Scientist: The target is a thiol-disulfide oxidoreductase from Bacillales, with this sequence: MKIRNPMPPLEGEEVILNEHKFERQIEGRLVLIYFWSISCKQCEGSLVKLNELKQIFRSKLNILTVHMPRAEKDKAMDPIKDKIENLAIPFPVFVDSELKISDAFQNQIVPAFYLFDQEGLLRFYKVGLMSTKQLEQKISRII

The starting minibinder is: QNPPPIQVDVENDAEAERIKEQFKAFLREKGLDPSKLEMIQDPDDPYTYYFRYEGNAFRGMELQ

Predicted starting complex, target first:
């Protein structure tokens, strides 16, 4: 992905966990896409803390998450569902077991963050950990 | 097509070196030559580095 690229389609034959949390009316909102994996120890902290970010920006920010397997064992659905339940994850989780979303984003590494503006254009991305405060600062510069 | 270089922001040289070693270690685990890893400092921002390798060599990497 390059800055100002349009957001790739997230729709397809992928399974979406927490689909009832999916805010489909996102026109005019920023979208944060978070890539994580069940086998990524570092990803859990950010996944939990993204709710703090949502509480700050509320209707101005839509947060979507993509589960990207790092190995075949990461594709098992029950561990993913259990993690979502145990951490009380309040966001949709696109289960990208066939790596279609990951390939469209050209994303190889977890954790990873992609921030799209109100026109659906990429304004920022980072691989590796990023604090809630760092994300808040990036979002505030775009709003 | 080749994926774009991996952009990584660091606070200091020690962090840049630690991240470089993570990339090298992952390449070794995949049986790839770590000496072909490119690490490029942003000419306009000394705290930004780009890591490049041919193909999808970093697929499945966890960056700590």
């Amino acid at each position: 992905m390059k800055i100002r690229n349009p957001m790739p389609p997230l729709e397809g034959e992928e399974v979406i966990l927490n689909e009832h949390k999916f805010e489909r009316q996102i026109e005019g909102r920023l979208v944060l896409i978070y890539f994580w994996s069940i086998s990524c120890k570092q990803c859990e902290g950010s996944l939990v803390k993204l709710n703090e970010l949502k509480q700050i920006f509320r209707s101005k920010l839509n947060i979507l998450t993509v589960h990207m397997p790092r190995a075949e064992k990461d594709k098992a659905m029950d561990p993913i569902k259990d993690k979502i339940e145990n951490l009380a994850i309040p966001f949709p989780v696109f289960v990208d077991s066939e790596l279609k979303i990951s390939d469209a984003f050209q994303n190889q590494i977890v954790p990873a963050f992609y921030l799209f503006d109100q026109e659906g254009l990429l304004r920022f991305y980072k691989v590796g950990l990023m604090s809630t405060k760092q994300l808040e600062q990036k979002i505030s510069r775009i709003i | 097509q080749n994926p774009p270089p991996i952009q990584v922001d660091v606070e200091n040289d020690a962090e840049a070196e630690r991240i470089k070693e993570q990339f090298k270690a992952f390449l070794r685990e995949k049986g790839l030559d770590p000496s072909k890893l490119e690490m490029i400092q942003d000419p306009d921002d000394p705290y930004t580095y780009y890591f490049r390798y041919e193909g999808n060599a970093f697929r499945g990497m966890e960056l700590q």

None of these binders has been made or assayed, so every structure and outcome is a prediction.

The first round tries K36E and G55D in the binder's loops. Lys36 has no lasting target contact, and Gly55 only grazes target Gln108. What happens?

Colleague: Predicted binding is essentially unchanged, so the starting design remains the parent. Neither new residue settles against the target, and binder Ala57 loses its backbone hydrogen bond to target Gln108.

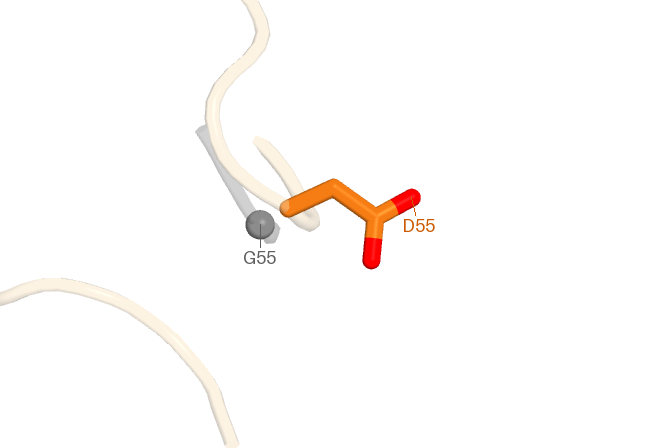
G55D, with no target residue near enough to draw; close-ups show old side chains in gray, new ones in orange and target residues in blue. In every panel, a dashed line is a polar contact in that particular model; the text goes by what most predictions agree on, which may be fewer bonds.

Scientist: What about I6V, M61S and L63M? Strand residue Ile6 lies against target Ile109 and Val127. In the binder's tail, Met61 touches target Ile109, Leu63 touches target Val127 and Gly128, and both form backbone hydrogen bonds with target Val110.

Colleague: The trio is predicted to weaken binding sharply, and no reliable bound arrangement emerges. Smaller side chains at 6 and 61 probably cover the hydrophobic patch around target Ile109 less well.

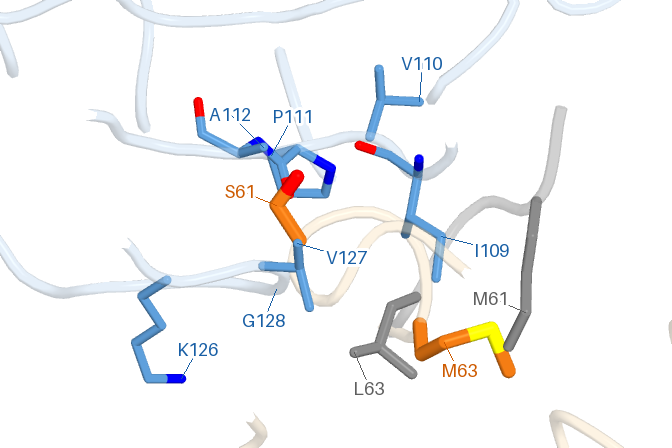
L63M and M61S, overlaid on the parent's pose, near target Ile109, Val110 and Val127.

Scientist: Next come Q7L, D9E and R59M. On the binder's first strand, Gln7 brushes target Tyr125 and Val127, and Asp9 touches target Lys126. Loop residue Arg59 meets target Leu99, salt-bridges Asp103 and hydrogen-bonds through its backbone to Gln108.

Colleague: This set is computed to be favorable and becomes the parent. Leu7 rests against target Tyr125 and Lys126 and pairs its backbone with Val127. The longer Glu9 adds a salt bridge to target Lys138. Met59 stays on target Gln108 but gives up Leu99 and Asp103. A better-anchored strand may outweigh that loss, though no edit is isolated.

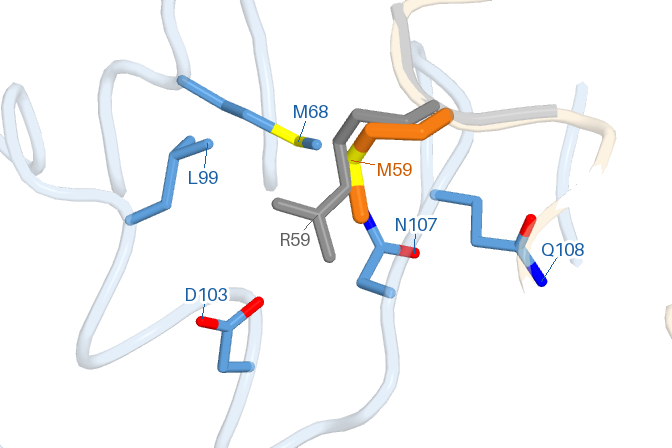
R59M, with target Leu99, Asp103 and Gln108.

Scientist: And I6K, E9G and E62L? Ile6 covers the hydrophobic patch, Glu9 engages target Lys126 and Lys138, and tail residue Glu62 touches target Cys40 and pairs with Arg70.

Colleague: They are expected to hurt badly, leaving the binder's placement uncertain. Putting a charge on a nonpolar surface while removing two salt-bridging groups is a plausible cause.

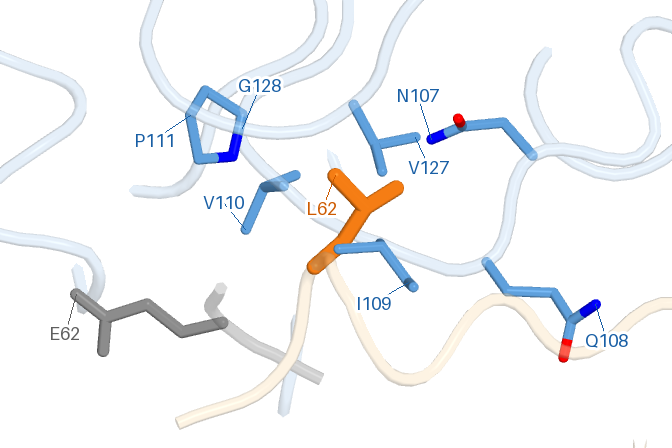
E62L, overlaid on the parent's pose, with target Ile109, Val110 and Pro111.

Scientist: How do L7Q and G55N fare? Leu7 holds target Tyr125 through Val127, while Gly55 skims target Gln108.

Colleague: The pair is predicted to weaken binding. Gln7 keeps target Tyr125 but loses Lys126 and the Val127 backbone bond, and Asn55 makes no stable contact. Binder Pro5 also loses its hydrogen bond to target Tyr125, and binder Glu9 its packing against target Lys126, suggesting a looser strand.

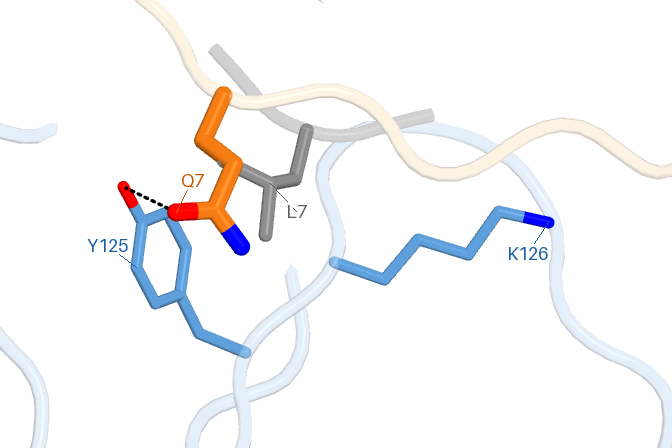
L7Q beside target Tyr125 and Lys126.

Scientist: Take E9D with F58Y. Glu9 bridges to target Lys138, and loop residue Phe58 nestles against target Gln108 and Ile109.

Colleague: Conservative as they look, they are computed to be highly unfavorable, with no dependable pose. Aspartate may fall short of the lysine, or tyrosine's hydroxyl may fit poorly.

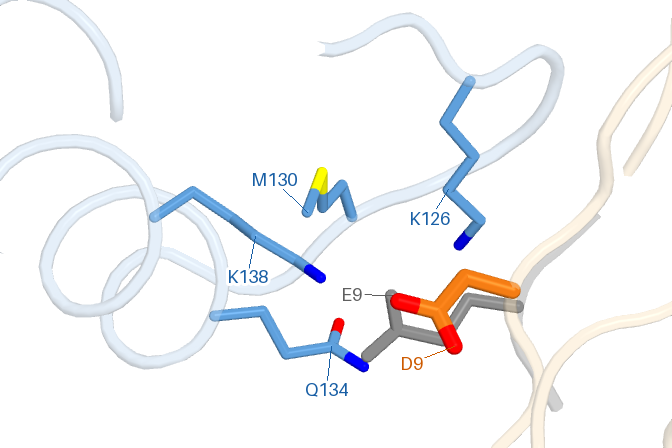
E9D, with target Lys126, Met130, Gln134 and Lys138.

Scientist: What of I6K with Q64E? Ile6 contacts target Ile109 and Val127, and the binder's terminal Gln64 touches target Gln42.

Colleague: This is predicted to weaken binding greatly, and the new contacts cannot be trusted. Both variants with Lys6 fare poorly, consistent with a site that dislikes charge, but each carries other edits.

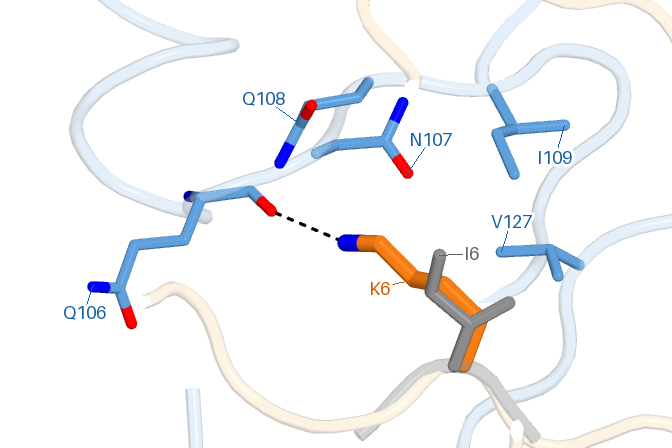
I6K near target Ile109 and Val127.

Scientist: This round has D13R and K20R, in the binder's first helix. Neither old residue keeps contact with the target.

Colleague: They are expected to help, and both pass into the parent. Neither arginine makes a steady target contact, so direct contacts don't explain the gain.

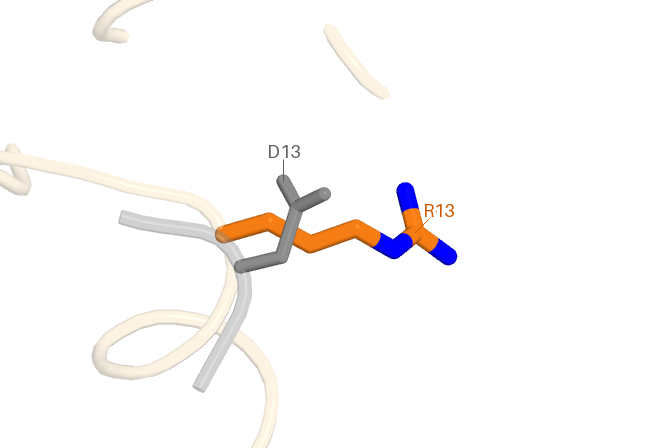
D13R, with no target residue close enough to show.

Scientist: How about P5Y and L7W? Loop residue Pro5 bonds through its backbone to target Tyr125, and Leu7 spans target Tyr125 through Val127.

Colleague: Together they are computed to be very unfavorable. Tyr5 keeps its hydrogen bond, and Trp7 touches target Ile3 and Tyr125 but loses Lys126 and the Val127 pairing. Binder Thr48 also slips off target Lys126. The added bulk may push the strand out of alignment.

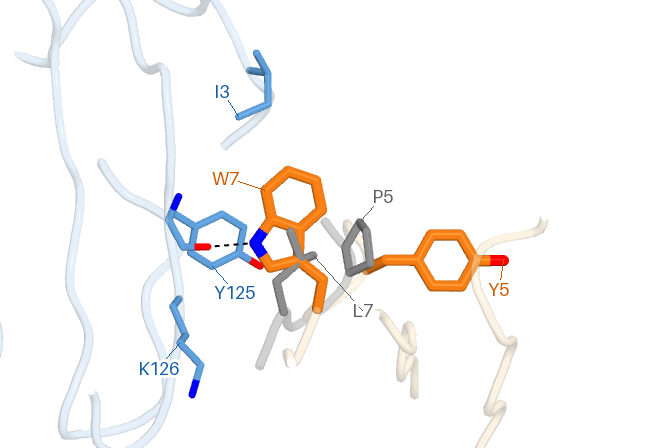
L7W and P5Y, with target Ile3, Tyr125 and Lys126.

Scientist: Then L7Q, E9Y and F58N? Leu7 pairs with target Val127, Glu9 now bridges target Lys126 and Lys138, and Phe58 covers target Gln108 and Ile109.

Colleague: These are expected to hurt severely, and no convincing complex forms. Losing an acid beside two lysines along with two hydrophobic side chains likely undermines several anchors at once.

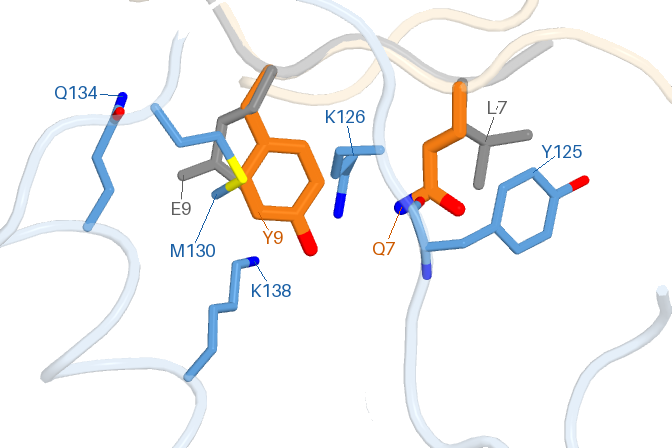
E9Y and L7Q, overlaid on the parent's pose, with target Tyr125, Lys126 and Lys138.

Scientist: Consider M59R and M61I. Met59 sits on target Gln108, while Met61 touches target Ile109 and pairs with the backbone of Val110.

Colleague: The combination is predicted to weaken binding a great deal. Arg59 regains the salt bridge to target Asp103, and Ile61 still touches target Ile109, but binder positions 61 and 63 both lose their bonds to target Val110. Isoleucine branches close to the backbone, which may distort the tail.

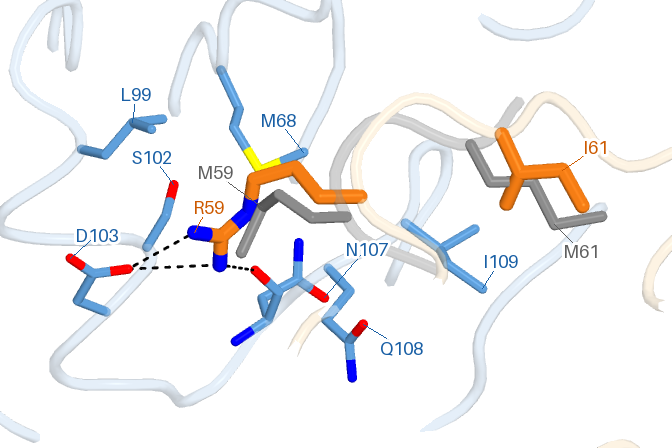
M59R and M61I, with target Leu99, Asp103, Gln108 and Ile109.

Scientist: What do L7Y and Y47N do? Leu7 lies along target Tyr125 through Val127, and loop residue Tyr47 has no regular target partner.

Colleague: They are predicted to strengthen binding, giving a new parent. Tyr7 retains target Tyr125 and the Val127 backbone bond, although it and binder Thr48 stop packing against target Lys126. Asn47 stays unengaged. Tyrosine apparently allows the pairing that the tryptophan variant loses, but either edit could supply the gain.

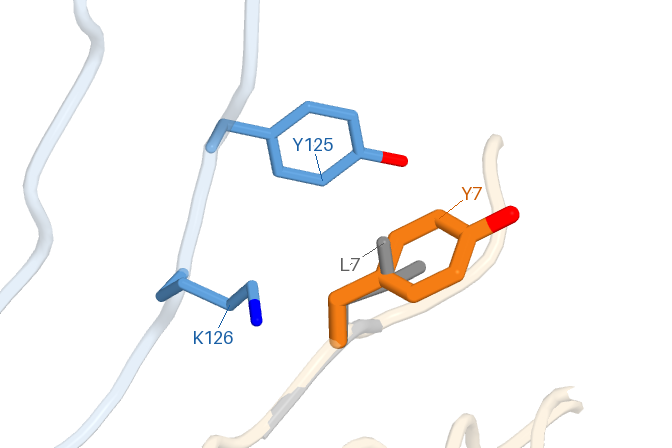
L7Y beside target Tyr125 and Lys126.

Scientist: Now P5R, F23R and F58R. Pro5 bonds to target Tyr125, and both Phe58 and helix residue Phe23 lean on target Ile109.

Colleague: That is computed to be strongly unfavorable, with no credible placement. Exchanging two aromatic rings for charges probably dismantles the nonpolar cradle around that isoleucine.

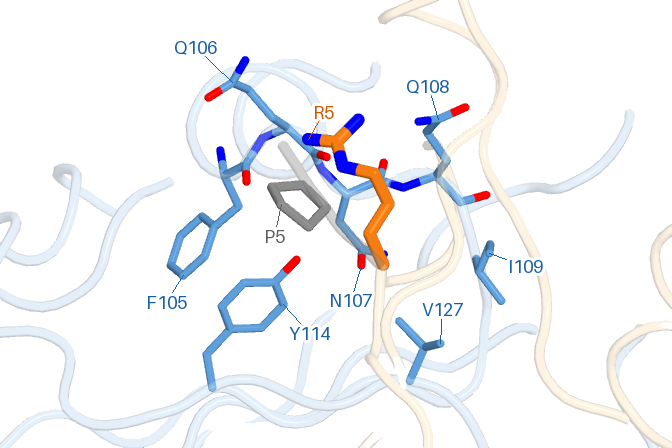
P5R, overlaid on the parent's pose, with target Gln106, Ile109 and Val127.

Scientist: And P4S, F58Y and E62G? Loop residue Pro4 touches target Gln106, and Phe58 meets target Gln108 and Ile109. Glu62 contacts target Cys40 and Arg70 and now hydrogen-bonds to the backbone of target Lys41 and Gln42.

Colleague: They are expected to hurt greatly, and the pose is unresolved. Glycine cannot reproduce the glutamate's polar network, though the other edits may contribute.

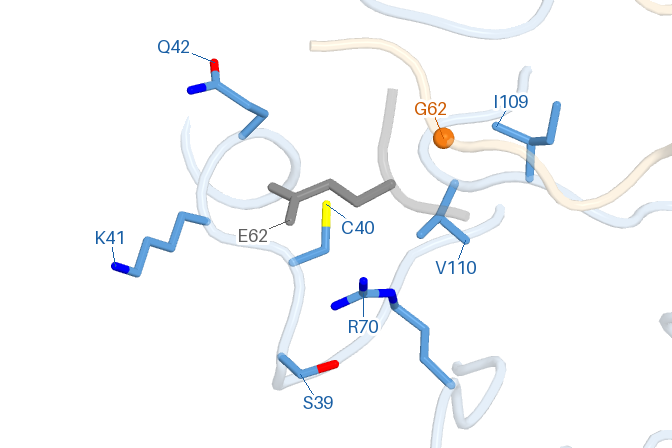
E62G, overlaid on the parent's pose, with target Cys40, Lys41, Gln42 and Arg70.

Scientist: What follows from V8Y and E62W? Strand residue Val8 hardly reaches target Lys126 and Val127, while Glu62 holds that same network.

Colleague: The pair is predicted to weaken binding steeply, without a trustworthy pose. Like leucine and glycine at 62, tryptophan lacks the charge to pair with target Arg70, a possible common cause.

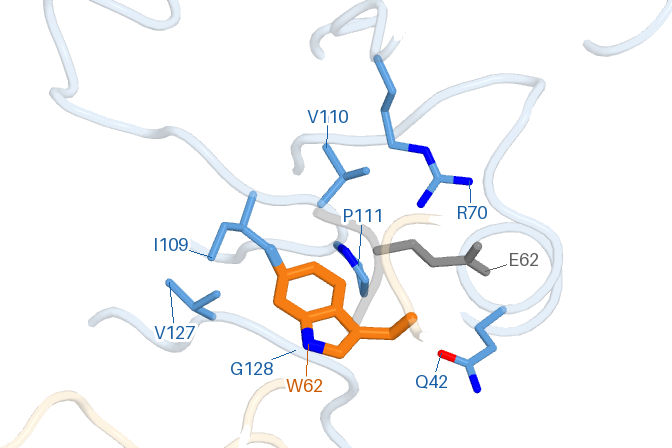
E62W, with target Gln42, Arg70 and Val110.

Scientist: How about I6T, N56T and M61E? Ile6 and Met61 both contact target Ile109, and loop residue Asn56 touches target Gln108.

Colleague: These are computed to be deeply unfavorable, and the binder finds no clear position. Polar groups at 6 and 61 presumably suit the hydrophobic patch poorly.

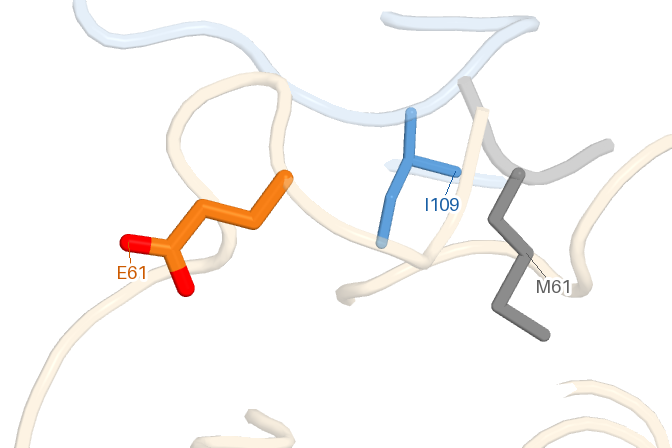
M61E, overlaid on the parent's pose, beside target Ile109.

Scientist: And P4T with G55H? Pro4 rests on target Gln106, and Gly55 just brushes target Gln108.

Colleague: They are expected to hurt a lot. Yet Thr4 hydrogen-bonds to target Gln106, His55 has no stable partner, and binder Met59 gains contact with target Met68. These contacts don't explain the drop; proline's rigidity or glycine's flexibility may matter.

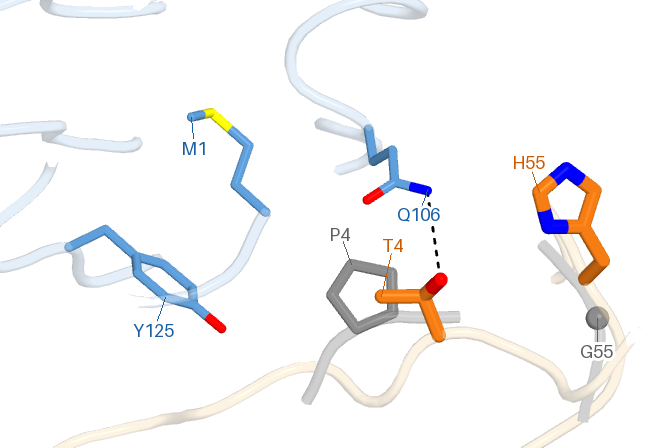
P4T and G55H, with target Met1, Gln106 and Tyr125.

Scientist: Which design comes out best?

Colleague: The parent from round twelve, predicted to bind far better than the start. It carries Q7Y, D9E, D13R, K20R, Y47N and R59M: QNPPPIYVEVENRAEAERIREQFKAFLREKGLDPSKLEMIQDPDDPNTYYFRYEGNAFMGMELQ

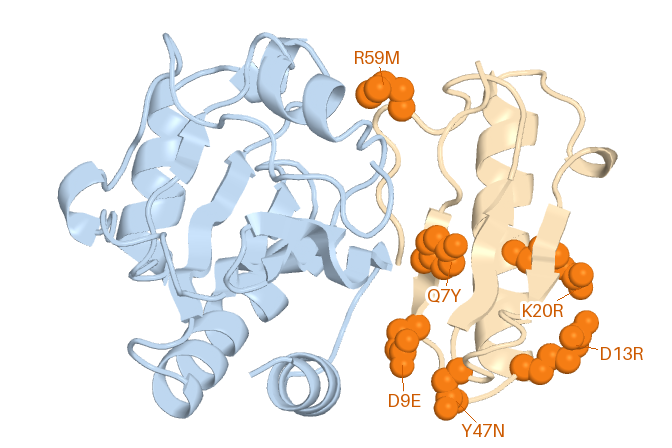
The final complex, with the target pale blue, the binder pale orange and side chains that differ from the start as orange spheres.

Scientist: So what does this target want from a binder?

Colleague: The predictions favor hydrophobic cover for target Ile109 and Val127, supplied by binder Ile6, Phe23, Phe58, Met61 and Leu63. They also favor backbone pairing: leucine or tyrosine at binder position 7 with target Val127, binder Gly60 with target Gln108, and binder positions 61 and 63 with target Val110. Glutamates suit the basic sites, with binder Glu9 facing target Lys126 and Lys138, and binder Glu62 facing target Arg70.

Because the edits come in groups, individual preferences remain inferences. The predictions argue against shrinking or charging the hydrophobic anchors, removing either glutamate, or disturbing the backbone pairing, as the variants with tryptophan at 7 or isoleucine at 61 do.